A binder for this site on ClpS, the ATP-dependent Clp protease adapter protein from a Planctomycetota bacterium, has to cover a chemically mixed surface. Methionine, leucine and valine side chains lie among polar and charged groups on helices and an adjoining loop. Burying nonpolar surface is generally favorable, but any polar group buried along with it loses its water and needs a new partner.

Target sequence: MTSDDPPTTDPSREEERESSVALEEQLDHLWKVIVWNDPVNLMTYVVYVIQRLFGYSIEKATKMMLEIHNDGKSIVKITEREKGERYIASLHSFGLQATMEKER

Starting binder, 76 residues: SSEEMMKKLKKFMKKFVKEYEKAKGNREAQRKLFKKFFGPKGGFFPLSDEFIASLSDDEIELNLKIFAEMYKRLFQ

Predicted complex (target, then binder):
């Protein structure tokens, strides 16, 4: 019979578990900002708004625009609730269809 | 993949730019071009005939110009 018990867990295991819980709680506060496809908005306008609001490169904004068109939506930002709400208001002010939902 | 879609977008925009240069200064040609590339049977982003009909000639011209400039910024 082999008695190959693992070493007694060190005191850092409780700290790792607490750090993991803190990370999980931080992730629970993140929100996806989603832009939805809308046939009344031209692709050039969508790229312009995404660049203006988020400061993304034209390549990144174009990729997101393609996702909106081909997949029906794109996650354009992941952020805490209050910033997400401000992004939603800004997207709506530009006439884009946008919602937010929790990351998890 | 997004790389594959960017390649397809490049081909679409390249074809558009060639026709755009021929349609400059002609409002009727510009509206026809807009319908060809962005109408219900168009490539990437088909718009309804109803929505396109709601656009003024100035709006058509502006959006054609912006789309041509977008090609330069993406692929030049």
């Amino acid at each position: 019979m082999t008695s190959d018990d693992p070493p007694t867990t060190d005191p850092s295991r409780e700290e790792e578990r607490e750090s993991s819980v803190a990370l999980e709680e931080q992730l629970d506060h993140l929100w996806k900002v989603i832009v939805w496809n809308d046939p009344v908005n031209l692709m050039t306008y969508v790229v312009y708004v995404i660049q203006r609001l988020f400061g993304y490169s034209i390549e990144k904004a174009t990729k997101m625009m393609l996702e909106i068109h081909n997949d029906g939506k794109s996650i354009v930002k992941i952020t805490e609730r209050e910033k997400g709400e401000r992004y939603i208001a800004s997207l709506h002010s530009f006439g884009l269809q946008a919602t937010m939902e929790k990351e998890r | 993949s997004s790389e594959e879609m960017m390649k397809k977008l490049k081909k679409f925009m390249k074809k558009f730019v060639k026709e755009y240069e021929k349609a400059k200064g002609n409002r009727e040609a510009q509206r026809k071009l807009f319908k060809k590339f962005f109408g219900p049977k168009g490539g990437f982003f088909p718009l309804s005939d109803e929505f396109i009909a709601s656009l003024s000639d100035d709006e058509i011209e502006l959006n054609l110009k912006i789309f041509a400039e977008m090609y330069k910024r993406l692929f030049q």

All structures and binding outcomes here are computational estimates, and none has been measured. Every mutation is in the binder, and each design is compared with the parent sequence, meaning the best one so far.

At the start, the binder's helix 1 lies against target K63, L66 and N70. A binder loop sets F44 and F45 beside target L66 and H69, helix 3 reaches target V40, and helix 4 runs from target L42 to I58 and T62.

As a result of L9I and F45W, design 1 loses predicted affinity. In the parent, helix 1 residue L9 rests on target L66, and loop residue F45 sits among target M43, M65, L66 and H69. The mutant has no reliable modelled placement. An indole may be too large for that space, but the branching added near the backbone at position 9 could also be responsible.

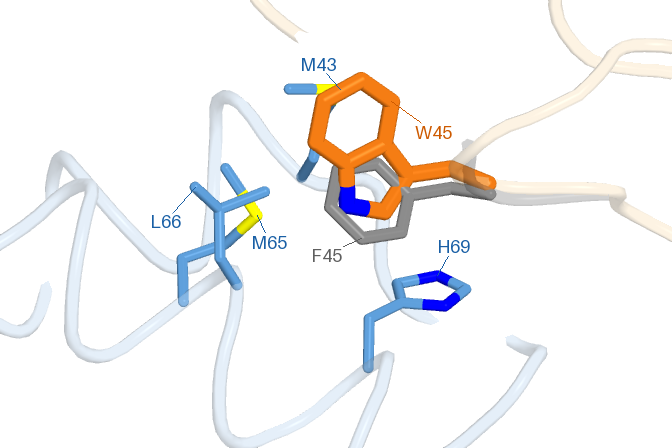
F45W, laid onto the earlier design's pose, with target M43, M65, L66 and H69; the old side chain is gray, the new one orange and the target's residues blue. Throughout, dashed lines are the polar contacts of just the one model drawn; only those that persist from model to model count as bonds in the text.

Design 2 carries S2E and L74F, and its computed outcome is negative for binding. S2, at the start of helix 1, touches target K63, while L74 in helix 4 meets target I58, E59 and T62. Glutamate could in principle pair with the lysine, but no dependable complex emerges to show it. Crowding by the rigid ring at 74 is one possible cause.

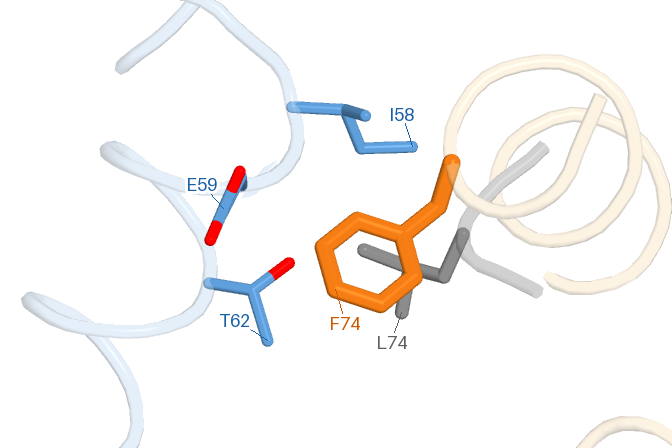
L74F with target I58, E59 and T62.

Applied together in design 3, M5Q and F51R strongly favor predicted binding. In helix 1, M5 lies against target L66 and N70; glutamine gives up the leucine contact and hydrogen bonds to N70. In helix 3, arginine keeps the contact F51 had with target V40 and adds a hydrogen bond to its backbone. Both plausibly supply partners for polar groups that the old side chains could not satisfy, though their shares cannot be separated. This becomes the parent sequence.

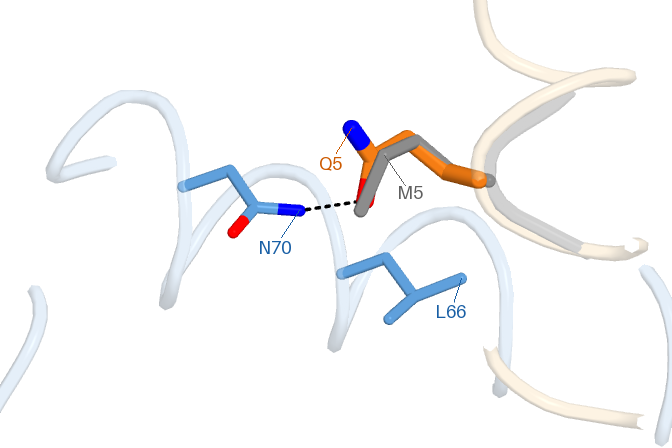
M5Q with target L66 and N70.

With M6L and L47I, design 4 loses a great deal of predicted affinity. M6 in helix 1 spreads over target T62, K63 and L66, which the shorter leucine only grazes. Loop position 47 keeps its contact with target L42. Lost reach at position 6 is the more visible explanation, although it is not tested alone.

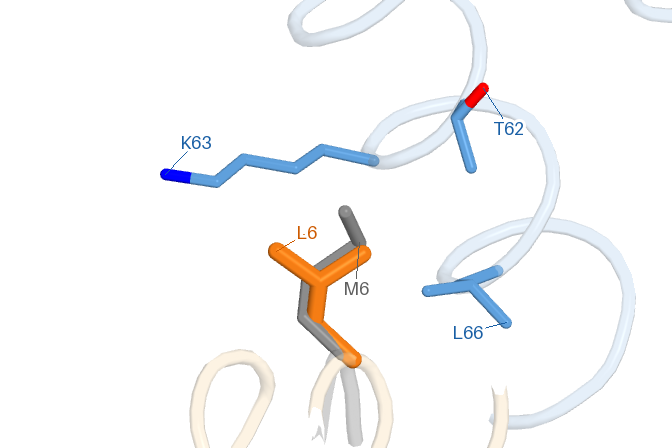
M6L with target T62, K63 and L66.

For F45L and R73Y in design 5, the computed outcome is strongly negative. Leucine removes the flat ring lying among target M43, M65, L66 and H69. Tyrosine replaces a helix 4 arginine that hydrogen bonds to target Q51 and leans on target I58. The binding geometry becomes uncertain, and either change could account for it.

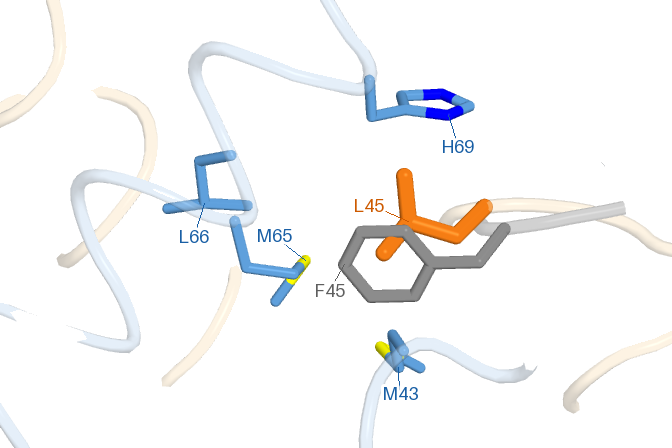
F45L with target M43, M65, L66 and H69.

In design 6, L62I and M70L, both in helix 4, disfavor predicted binding. Position 62 has no persistent target contact before or after. M70 reaches target M43 and T62, whereas leucine meets target I58 instead. Methionine's flexible, unbranched chain may fit here better, though an effect of I62 on the binder's own helix remains possible.

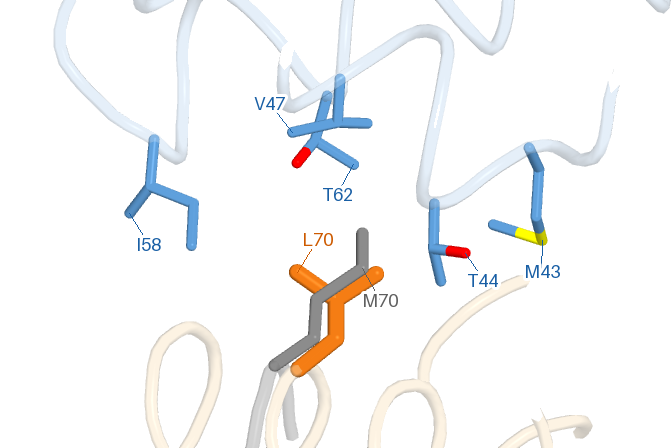
M70L with target M43, T44, V47, I58 and T62.

L47Y and L74Q cost design 7 much of its predicted affinity. The parent's leucines cover target L42 from the loop and target I58, E59 and T62 from helix 4. Tyrosine adds bulk at the first site, and glutamine brings an amide to a partly nonpolar patch at the second. Either might be unfavorable, but the modelled complex is too uncertain to tell.

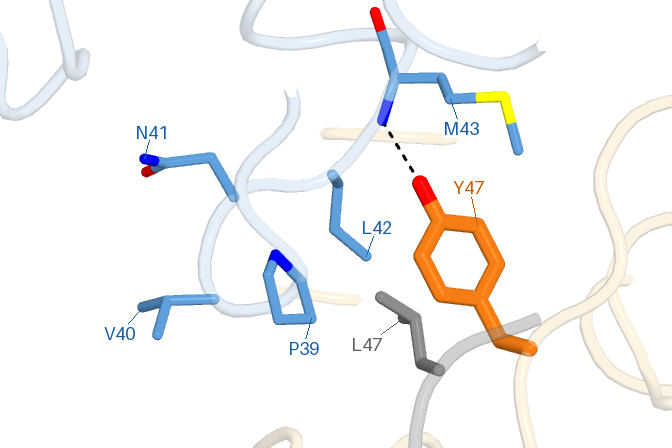
L47Y with target P39, V40, N41, L42 and M43.

Design 8 combines F34K and F67I, with a strongly negative computed outcome and no settled binding mode. F34 in helix 2 only brushes target L42, while F67 in helix 4 presses on target M43 and T44. Isoleucine would cover less of that surface, and a charge at 34 could disturb the binder's own hydrophobic packing.

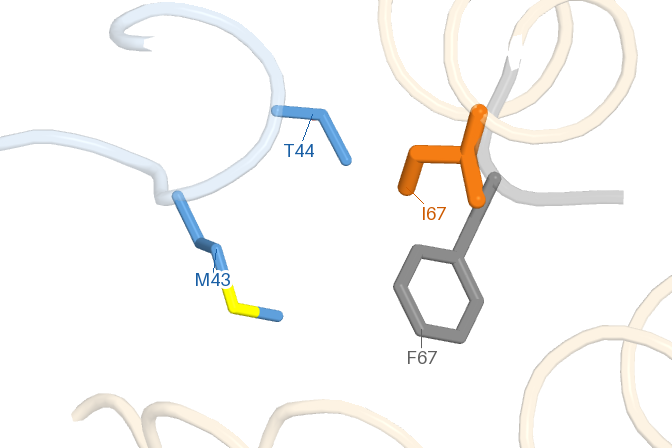
F67I with target M43 and T44.

Applied alone in design 9, P46N favors predicted binding. Proline and asparagine at this loop position both make only glancing contact with target H69, so direct contacts do not explain the gain. Elsewhere, binder L55 comes onto target L42 and binder F45 leaves target L66, suggesting that the loop resettles once proline's backbone restraint is gone. N46 joins the parent sequence.

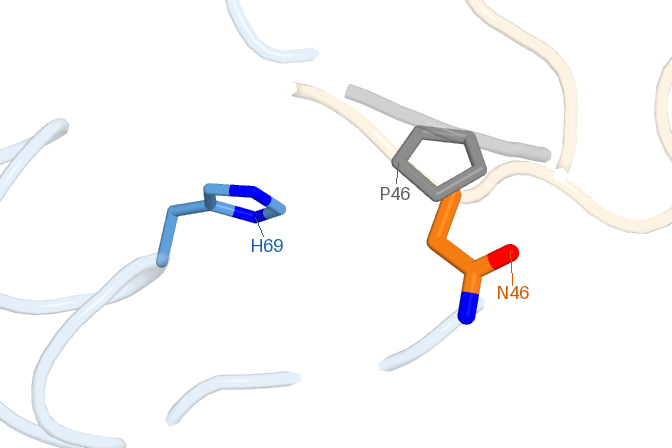
P46N with target H69.

As a result of R51S, predicted affinity falls sharply in design 10. Arginine lies against target V40 and donates a hydrogen bond to its backbone, and with serine the binder has no well-defined position. Serine is also a donor, but is probably too short to reach from helix 3.

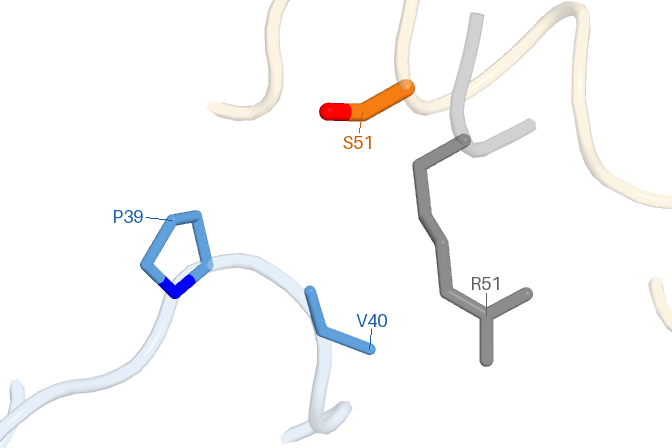
R51S with target P39 and V40.

The computed outcome for F44M and L47I in design 11 is positive. Loop position 44 keeps its backbone hydrogen bond to target H69 but loses contact with target L66, and I47 draws back from target L42. Meanwhile, binder F45 regains target L66 and binder F34 settles on target L42, so the benefit may come from neighbors fitting better. L47I also appears in the unfavorable design 4, which adds to the suspicion on M6L there, although the parent differs. Both mutations are carried forward.

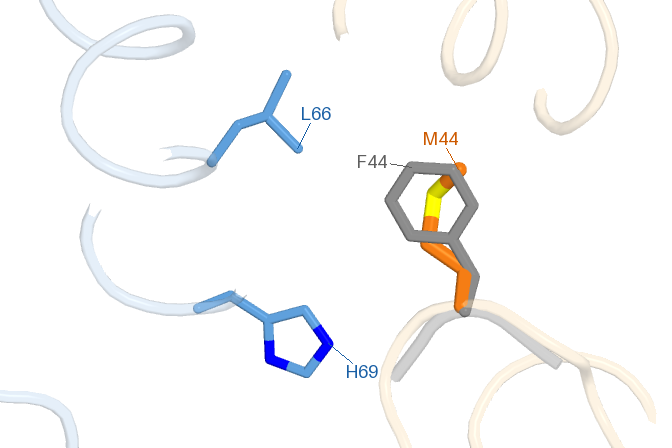
F44M with target L66 and H69.

In design 12, R51G strongly disfavors predicted binding, and no credible arrangement of the complex remains. Glycine offers no side chain to cover target V40 or bond to its backbone, and it may also loosen helix 3. As with serine, lost reach is a likely cause.

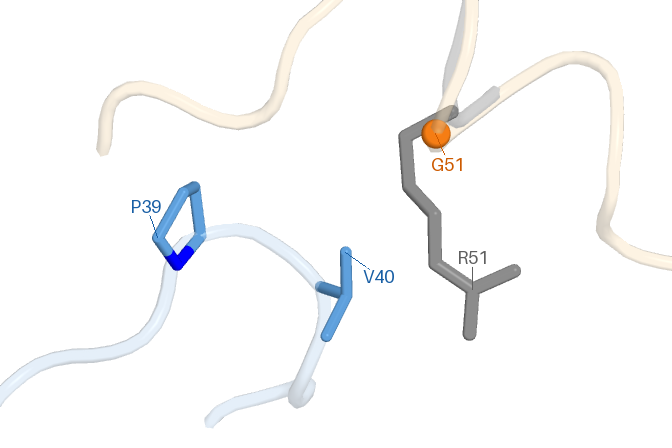
R51G with target P39 and V40.

With N63S, design 13 loses predicted affinity. N63 in helix 4 rests against target L42 and hydrogen bonds to target T44, whereas serine scarcely reaches either. Polarity alone seems insufficient, since the polar group must also extend as far as the threonine.

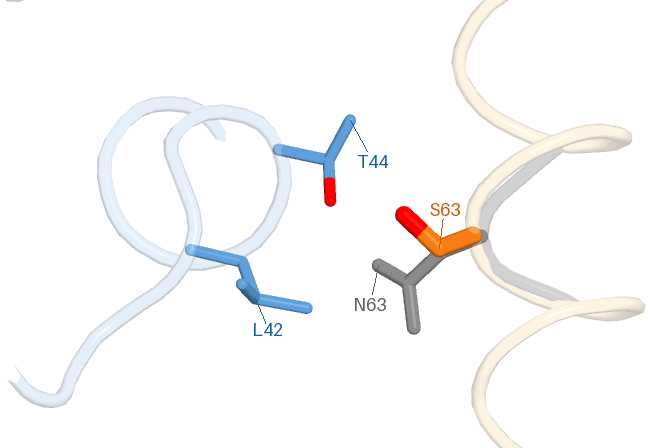
N63S with target L42 and T44.

Design 14 carries F45R alone, and the computed outcome is strongly negative. The ring's contacts with target M43, M65, L66 and H69 shrink to a faint touch on H69. Binder F67 and M70 also lose target M43, and binder L55 loses target L42, though M70 picks up target T62. A charged side chain appears ill suited to this largely nonpolar spot, and the disruption spreads beyond the loop.

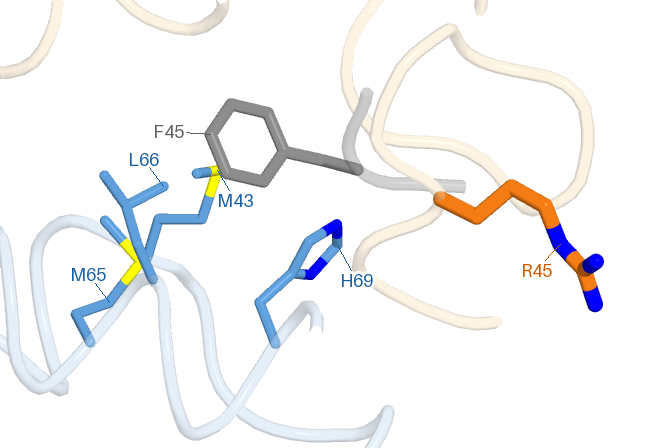
F45R with target M43, M65, L66 and H69.

Applied in design 15, Q5F and R51W strongly disfavor predicted binding. In this parent, Q5 lies against target L66 and N70, and R51 holds the backbone of target V40. With both replaced by aromatics, the model finds no trustworthy fit. The starting design accommodates phenylalanine at 51, so aromatic character there is not a sufficient explanation; excess bulk or lost polarity at either site may contribute.

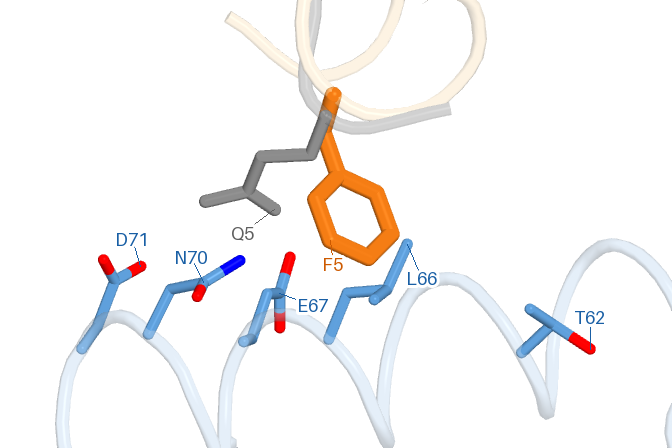
Q5F, laid onto the earlier design's pose, with target T62, L66, E67, N70 and D71.

F45I and R73F bring a large loss of predicted affinity in design 16, leaving the binder's placement unresolved. Isoleucine is hydrophobic but lacks the broad face that F45 presents to target M43, M65, L66 and H69. Phenylalanine at 73 replaces a flexible, charged chain beside target I58. The result resembles design 5, and again the two positions are confounded.

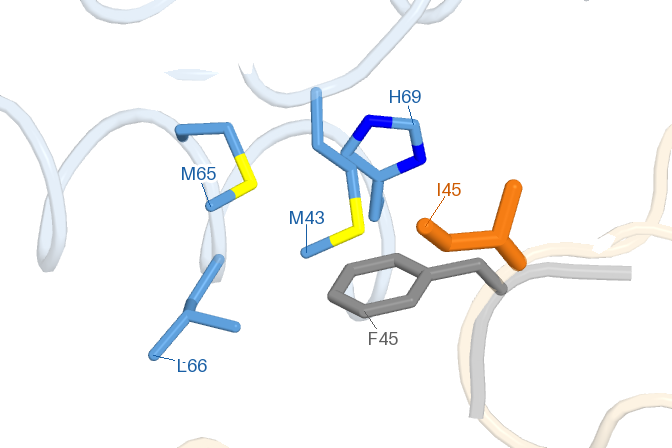
F45I with target M43, M65, L66 and H69.

For F45R and R51K in design 17, the computed outcome is strongly negative. R45 again only skims target H69. K51 keeps the positive charge but loses the backbone hydrogen bond and most of the contact with target V40. Binder N63 loses its bond to target T44, binder L55 leaves target L42, and binder M70 shifts from target M43 to T62. F45R is already very damaging alone, so the cost of lysine is unknown.

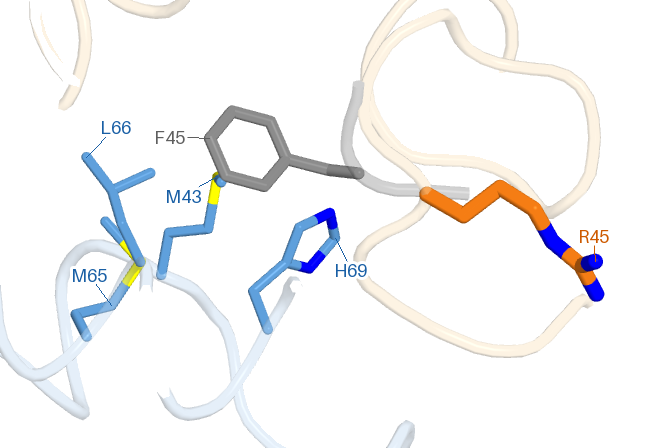
F45R with target M43, M65, L66 and H69.

The best design overall is design 11, which carries M5Q, F44M, P46N, L47I and F51R. Its interface is confidently modelled, and its predicted binding is far better than that of the start.

Final binder: SSEEQMKKLKKFMKKFVKEYEKAKGNREAQRKLFKKFFGPKGGMFNISDERIASLSDDEIELNLKIFAEMYKRLFQ

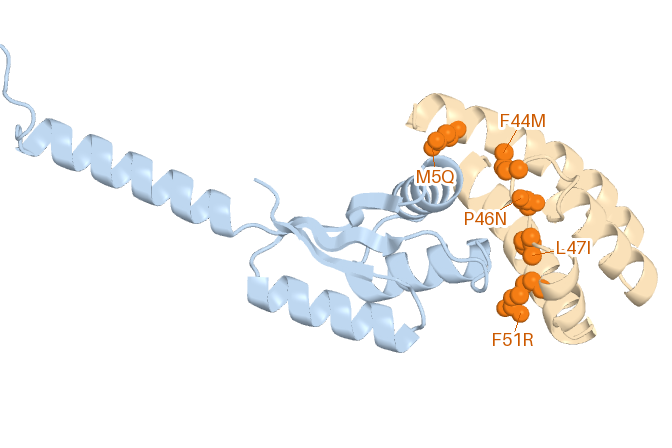
The final complex, with the target pale blue, the binder pale orange and the side chains that differ from the start as orange spheres.

The predictions favor a hydrophobic center with polar partners around it. At the center is binder F45, among target M43, M65, L66 and H69. Every design that replaces it does worse, though only arginine is tested alone. The clearest polar preferences are for binder R51, long enough to bond to the backbone of target V40, and binder N63, bonding to target T44. Binder Q5 offers an amide to target N70, but its support comes only from paired mutations.

With the same caution, the predictions favor keeping nonpolar binder side chains at M6 and L9 against target L66, F67 and M70 against target M43, and L74 against target I58, with R73 alongside. The binder loop does better with asparagine than proline at 46 and with M44 and I47 together, while retaining its backbone bond to target H69. The changes to avoid are a positive charge at 45, short side chains at 51 or 63, and, less certainly, added aromatic bulk, which appears only in designs predicted to bind less well.